Stepwise substitutions in a minibinder against a Malvaceae EF-hand protein

The starting design is a 70-residue minibinder that lays two helices against its target, an EF-hand domain-containing protein from Malvaceae. The target sequence may represent a single domain of that protein. All structures here are computed, and every statement about binding rests on a prediction for the interface, with nothing measured.

Target: MLCFNHSSPKSISSTCRRKTPGPVPITEAQLKATFKSFDVNKDGRLSKEELRNAFASLGAYIPRWRASRGLSLADGNGDGYVSDDELDDLVKYAMKYGYTIG

Starting design: SLPNMSLEEITEIIDRIIDRSVEIIKRLMRENAGNPRAMRLIRRMMRLLTRIANRLAREIERLRRLERAQ

Co-folded model of the target and the binder:
Amino acid sequence: MLCFNHSSPKSISSTCRRKTPGPVPITEAQLKATFKSFDVNKDGRLSKEELRNAFASLGAYIPRWRASRGLSLADGNGDGYVSDDELDDLVKYAMKYGYTIG
Amino acid sequence: SLPNMSLEEITEIIDRIIDRSVEIIKRLMRENAGNPRAMRLIRRMMRLLTRIANRLAREIERLRRLERAQ
Repeated sequence: MLCFNHSSPKSISSTCRRKTPGPVPITEAQLKATFKSFDVNKDGRLSKEELRNAFASLGAYIPRWRASRGLSLADGNGDGYVSDDELDDLVKYAMKYGYTIG
Repeated sequence: SLPNMSLEEITEIIDRIIDRSVEIIKRLMRENAGNPRAMRLIRRMMRLLTRIANRLAREIERLRRLERAQ
């Protein structure tokens, strides 16, 4: 059940067009945007729970493990958050797993 | 330089093992898609892997906290 479907009024494309039929490979930019969308504080930092939710939304088979690993990679000062600078490193890690969108 | 593996190095090895295990399970799902009994077993294997991975994540967090406290 697609939210727009076909006759394509262009004005809603950014939300509905992300729902393609069948999986497509996620781009680095889309992956970064996905992680950023889980940043509840909007300070460029992600908590462990936000990371887990992000990996779950990407379809990760074991989101808690991915979040734990991502935090280990990116939390250089041990405060439990991934900073904006470390987000690019997290994205490169996640790209290895070939997540899809759709 | 060989006798000391950091917690990060151990975690990366575990990450690769988990990833390979997931790929094996995905392959089994594809190969057994027409067999409901096999699919049920394969899903149980995935749930077991998830429990093991979650437990490993907890243990690694505990060890990381100990390293930082030192």

The binder's T11, I14, D15 and I18 on helix 1, and A57 and I60 on helix 2, surround the target's W65. Acidic side chains on helix 1 pair with the target's R66 and R69, while helix 2 passes the target's K48, R64 and S72. Further along, both helices meet a target loop carrying Y61 and I62. Each step alters the parent, meaning the best design up to that point, and is compared with it. Substituted positions always belong to the binder.

Step 1 changes D to I at position 19 in helix 1, where the aspartate forms a salt bridge with the target's R66 and lies against its Y97. Predicted affinity is essentially unchanged, and the parent is retained. The isoleucine only grazes R66, and the binder's R64 now sits near the target's R69, a pairing of positive charges. The salt bridge from position 19 appears to be dispensable.

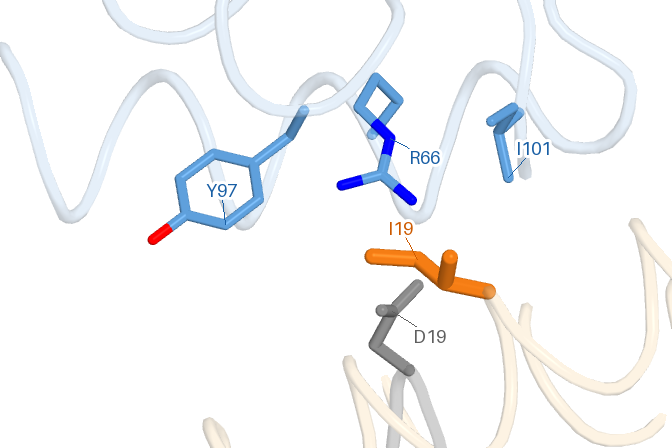
D to I at position 19 with the target's R66, Y97 and I101, showing the old side chain in gray, the new one in orange and target residues in blue. Here and below, any dashes link polar atoms that lie close in one sampled model; the description keeps to bonds found in a majority of the models.

Step 2 changes E to L at position 8 in helix 1, whose glutamate makes only marginal contact with the target's S72. The variant is predicted to bind much more weakly and is discarded. Leucine brushes the target's R69 and L73, while the binder's T11 gains a hydrogen bond to R69 and loses its contact with W65. That shift may contribute, but the contacts do not readily explain so large a drop.

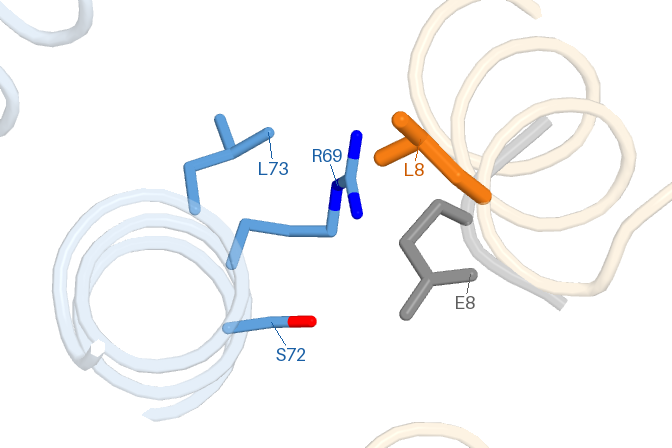
E to L at position 8, with the target's R69, S72 and L73.

Step 3 combines D to N at position 19 with A to E at position 57 in helix 2. In the parent, D19 pairs with the target's R66 and touches Y97, and A57 rests against W65. The double variant comes out ahead in the prediction and becomes the parent. N19 hydrogen-bonds to R66 and Y97 while still lying against Y97. E57 forms salt bridges with the target's K48 and R64, hydrogen-bonds to S68, and fits against R64, W65 and S68. Elsewhere, the binder's V22 loses contact with the target's Y61, its M46 and L49 lose I62, and its R64 approaches the like-charged R69. A glutamate is a natural match for the basic patch beside W65, and an amide can both donate and accept hydrogen bonds, but the gain cannot be assigned to either substitution alone.

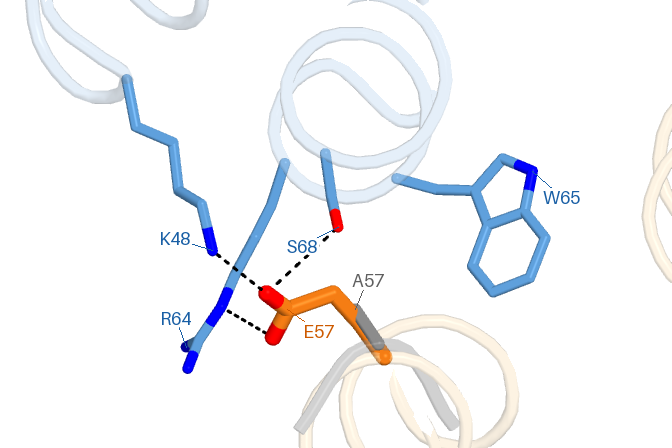
A to E at position 57, with the target's K48, R64, W65 and S68.

Step 4 changes E to N at position 61 in helix 2. In the new parent, this glutamate hydrogen-bonds to the target's S68. The prediction barely distinguishes the two designs, so E61 stays. The shorter asparagine only skims the target's K48 and S68. Since the binder's E57 already engages both, the hydrogen bond from position 61 is probably redundant.

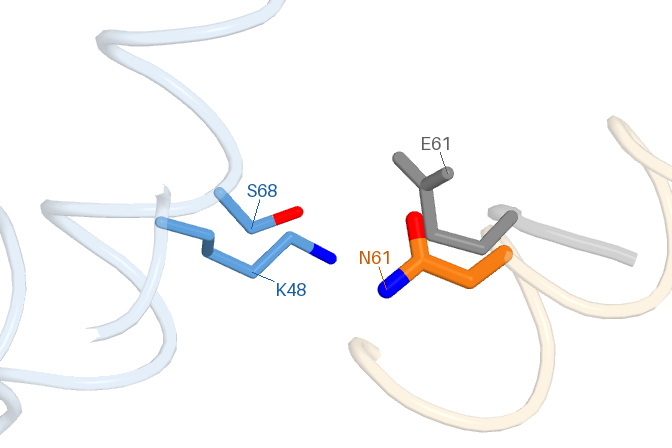
E to N at position 61, with the target's K48 and S68.

Step 5 changes E to M at position 8, where the glutamate now forms a salt bridge with the target's R69 and a hydrogen bond with S72. Predicted binding holds about level, and the substitution is not kept. Methionine finds no consistent partner on the target, and the binder's D15 also loses its salt bridge to R69. These polar contacts seem to add little in this parent.

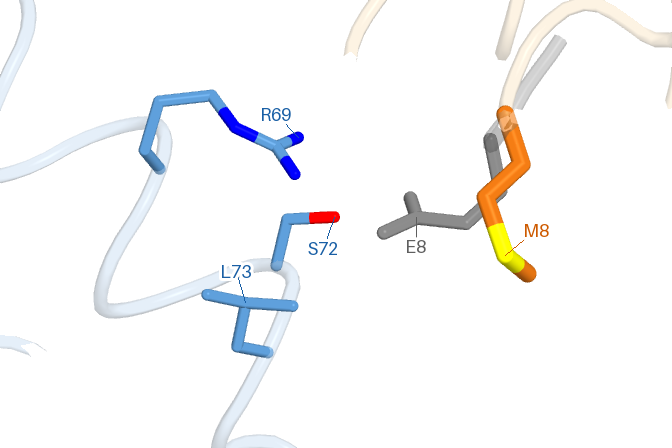
E to M at position 8, with the target's R69, S72 and L73.

Step 6 changes E to Y at position 8, replacing the same glutamate that contacts the target's R69 and S72. The variant is predicted to bind about as tightly as the parent, which remains in place. Tyrosine lightly touches the target's R69 and L73, and the bridge between the binder's D15 and R69 is again absent. With both methionine and tyrosine tolerated, neither lost charge nor added bulk is a general explanation for the leucine result, which also arose in a different parent.

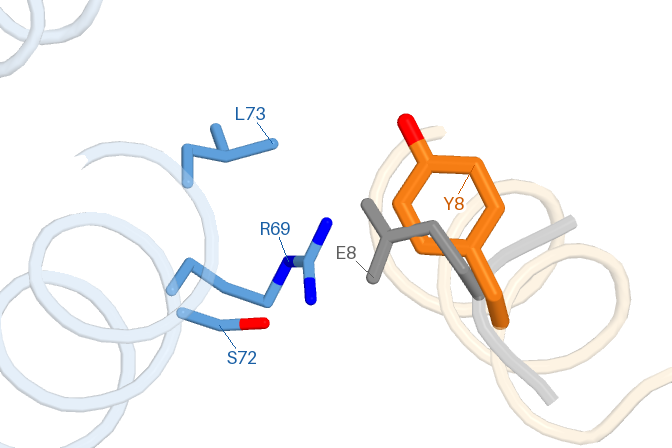
E to Y at position 8, with the target's R69, S72 and L73.

Step 7 changes R to E at position 68 in helix 2, where the arginine has no persistent contact with the target. The charge reversal leaves predicted affinity much as it was and is not carried forward. The glutamate is equally unengaged, although the binder's D15 once more loses its bridge to the target's R69. Position 68 probably lies too far out for its charge to matter much.

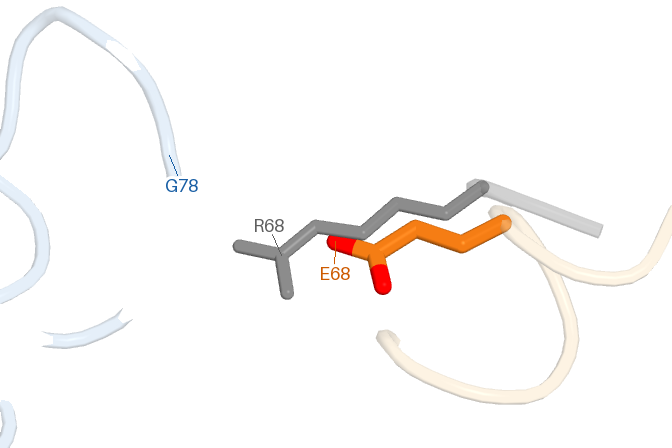
R to E at position 68, with the target's G78.

Step 8 combines L to M at position 56 with E to Y at position 57. L56 is only just in contact with the target's W65, whereas E57 bridges to K48 and R64, hydrogen-bonds to S68 and lies against W65. Together the substitutions are predicted to weaken binding greatly, and both are dropped. M56 settles against W65, and Y57 touches W65 and S68 without the glutamate's polar bonds. The binder's N54 and R58 both lose their proximity to the target's R64. The missing salt bridges are a plausible cause, though this variant cannot separate the two substitutions.

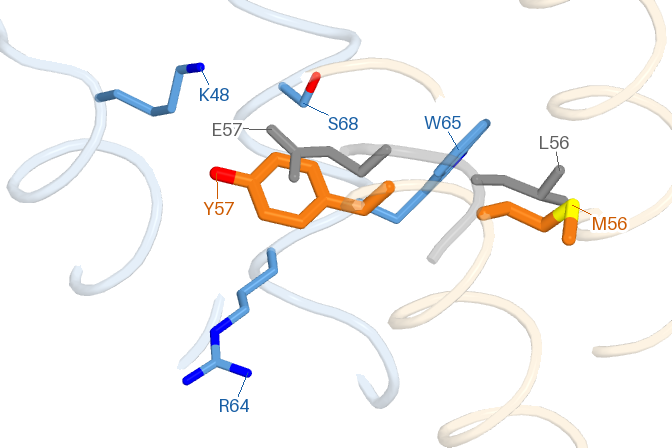
E to Y at position 57 and L to M at position 56, with the target's K48, R64, W65 and S68.

Step 9 changes E to Y at position 57 alone, replacing the glutamate that pairs with the target's K48 and R64. This design falls far behind in the prediction, and the parent stands. The tyrosine hydrogen-bonds to K48 and lies against W65 and S68, but neither it nor the binder's N54 holds the target's R64. Tyrosine is therefore enough to produce a large predicted loss without M56, probably because a neutral ring cannot stand in for a carboxylate between basic side chains.

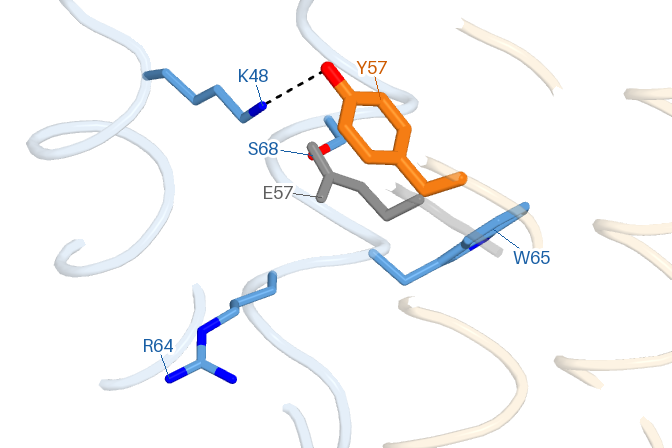
E to Y at position 57, with the target's K48, R64, W65 and S68.

Step 10 changes D to E at position 15 in helix 1. The aspartate hydrogen-bonds to the target's W65, Y93 and Y97, forms salt bridges with R66 and R69, and rests against R69. Predicted affinity increases, and this variant becomes the parent. E15 keeps the salt bridges and the hydrogen bonds to W65 and Y93. It gives up the bond to Y97 but now nestles against W65 and Y93 as well as R69. The extra methylene likely improves the fit against these rings while keeping the charge within reach of the arginines.

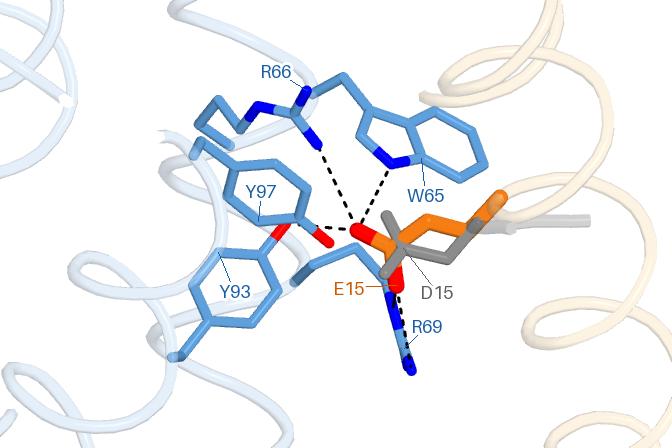
D to E at position 15, with the target's W65, R66, R69, Y93 and Y97.

Step 11 changes K to F at position 26 in helix 1, where the lysine lies along the target's Y61. No appreciable change in binding is predicted, and the lysine is kept. Phenylalanine contacts the same tyrosine, which suggests that an aromatic ring offers little here beyond what the aliphatic part of lysine supplies.

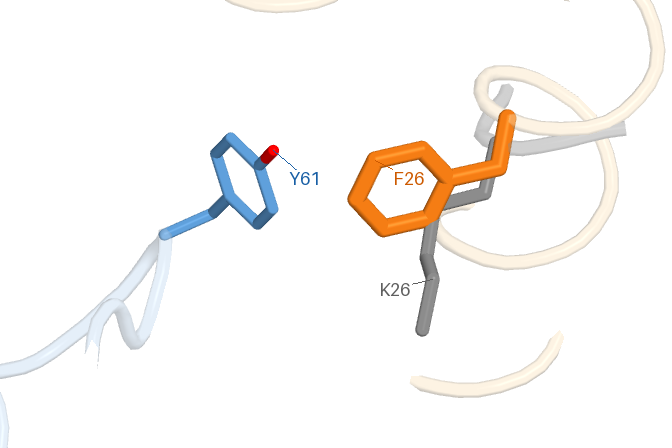
K to F at position 26, with the target's Y61.

Step 12 changes E to Q at position 15, whose glutamate bridges to the target's R66 and R69 and hydrogen-bonds to W65 and Y93. Predicted affinity decreases sharply, so E15 stays. Glutamine still touches W65 and R69, but the salt bridges, the hydrogen bonds and the contact with Y93 all disappear. Because the two side chains are nearly the same size, the loss points to the negative charge, shared by aspartate and glutamate, as the basis of this network.

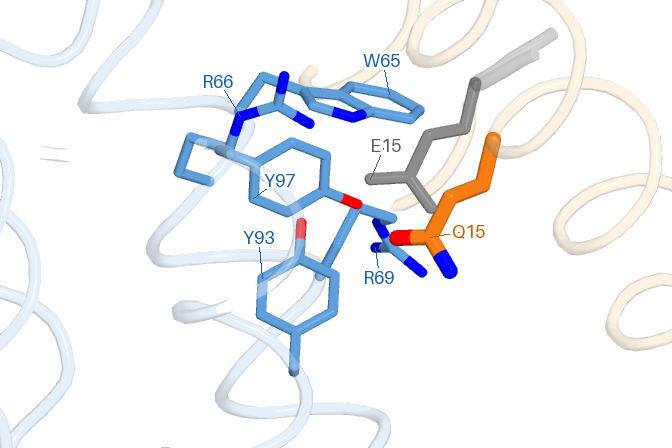
E to Q at position 15, with the target's W65, R66, R69, Y93 and Y97.

Step 13 changes I to V at position 18 in helix 1, where isoleucine sits against the target's W65. The variant is predicted to bind more weakly and is set aside. Valine no longer reaches W65 and makes only a faint contact with the target's I62, and the binder's T11 also loses W65. The smaller side chain probably leaves this hydrophobic spot underfilled.

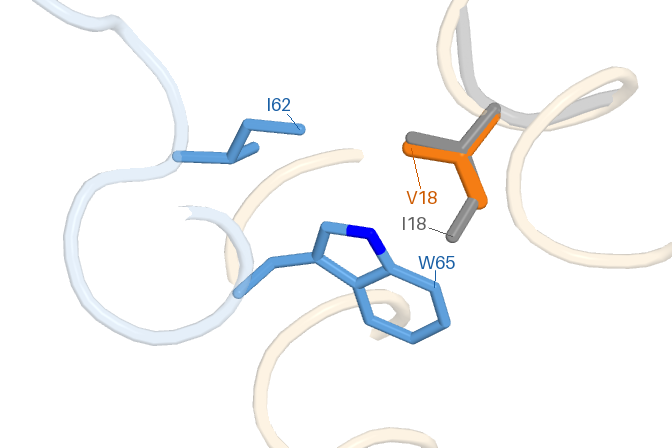
I to V at position 18, with the target's I62 and W65.

Step 14 changes I to L at position 18, replacing the same isoleucine beside the target's W65. The substitution is predicted to strengthen binding and is adopted into the parent. Leucine contacts both W65 and I62. The binder's V22 and A53 also gain contact with I62, and its I25 with the target's Y61. Leucine has the same volume as isoleucine but branches farther from the backbone, which may let it span the gap between W65 and I62 and seat the target loop more closely.

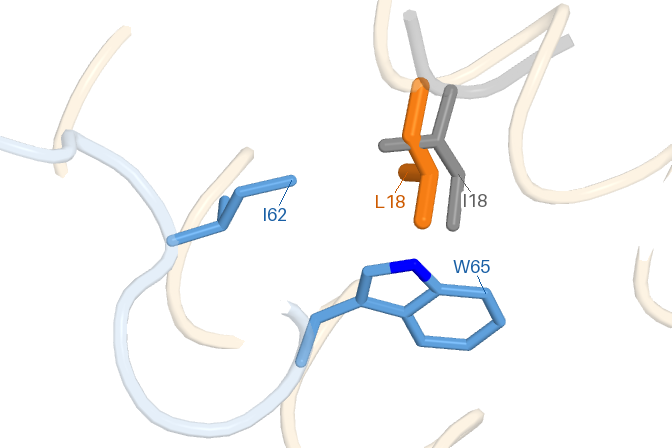
I to L at position 18, with the target's I62 and W65.

Step 15 changes V to A at position 22 in helix 1, where valine touches the target's Y61 and I62. The alanine variant comes out behind in the prediction, and valine is retained. Alanine has no lasting contact with the target, and the binder's I25 and M29 both lose Y61. Valine thus appears to support a wider hydrophobic contact between helix 1 and the loop.

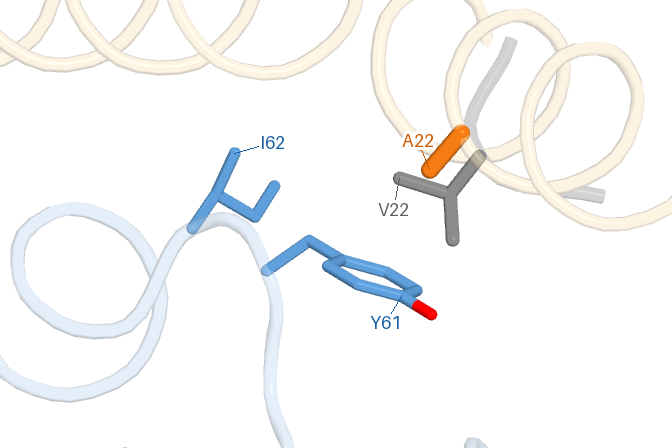
V to A at position 22, with the target's Y61 and I62.

Step 16 changes E to Y at position 57, this time in the parent carrying E15 and L18. The glutamate still bridges to the target's K48 and R64 and hydrogen-bonds to S68. Predicted affinity decreases, though less steeply than in steps 8 and 9, and the parent is kept. Tyrosine lies against the target's W65, S68 and R69 and hydrogen-bonds to the backbone of S68. These contacts may soften the loss, but they do not seem to make up for the salt bridges.

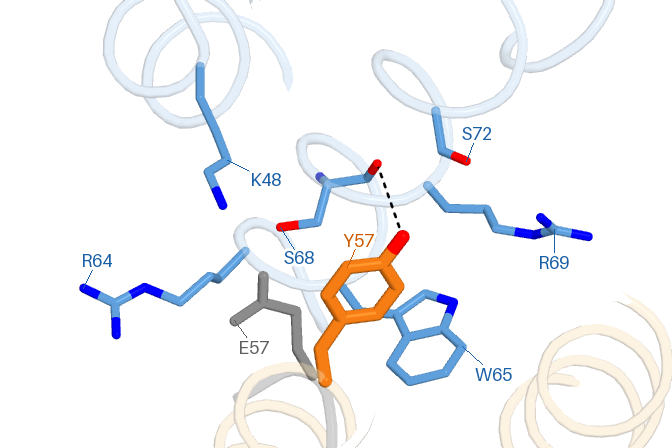
E to Y at position 57, with the target's K48, R64, W65, S68, R69 and S72.

The best design overall is the one from step 14. It differs from the start by D to E at position 15, I to L at position 18, D to N at position 19 and A to E at position 57. It is predicted to bind much more tightly than the starting design, and its interface is modelled with confidence.

Final design: SLPNMSLEEITEIIERILNRSVEIIKRLMRENAGNPRAMRLIRRMMRLLTRIANRLEREIERLRRLERAQ

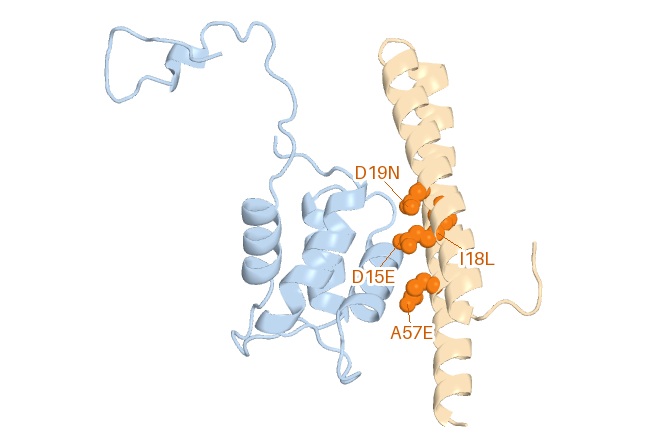
The whole final complex, with the target in pale blue, the binder in pale orange and side chains that differ from the start as orange spheres.

For this target, the predictions favor a binder that encloses W65 and places a carboxylate at the basic patch on each side of it. Glutamate at binder position 15 serves the target's R66 and R69 while fitting against W65 and Y93, and glutamate at position 57 serves K48, R64 and S68. Between them, the binder's T11, I14, L18 and I60 surround the tryptophan. Leucine is the preferred residue among those tried at position 18, and together with valine at position 22 it extends the hydrophobic contact to the target's I62 and Y61. Asparagine at position 19 hydrogen-bonds to the target's R66 and Y97, though its separate contribution is unknown.

The predictions argue against neutral replacements for the central glutamates, namely glutamine at position 15 and tyrosine at position 57, and against smaller side chains at positions 18 and 22. Position 8 gives mixed results, with leucine strongly disfavored in the starting design and methionine or tyrosine tolerated later. The substitutions tried at positions 26, 61 and 68 make little difference to predicted binding.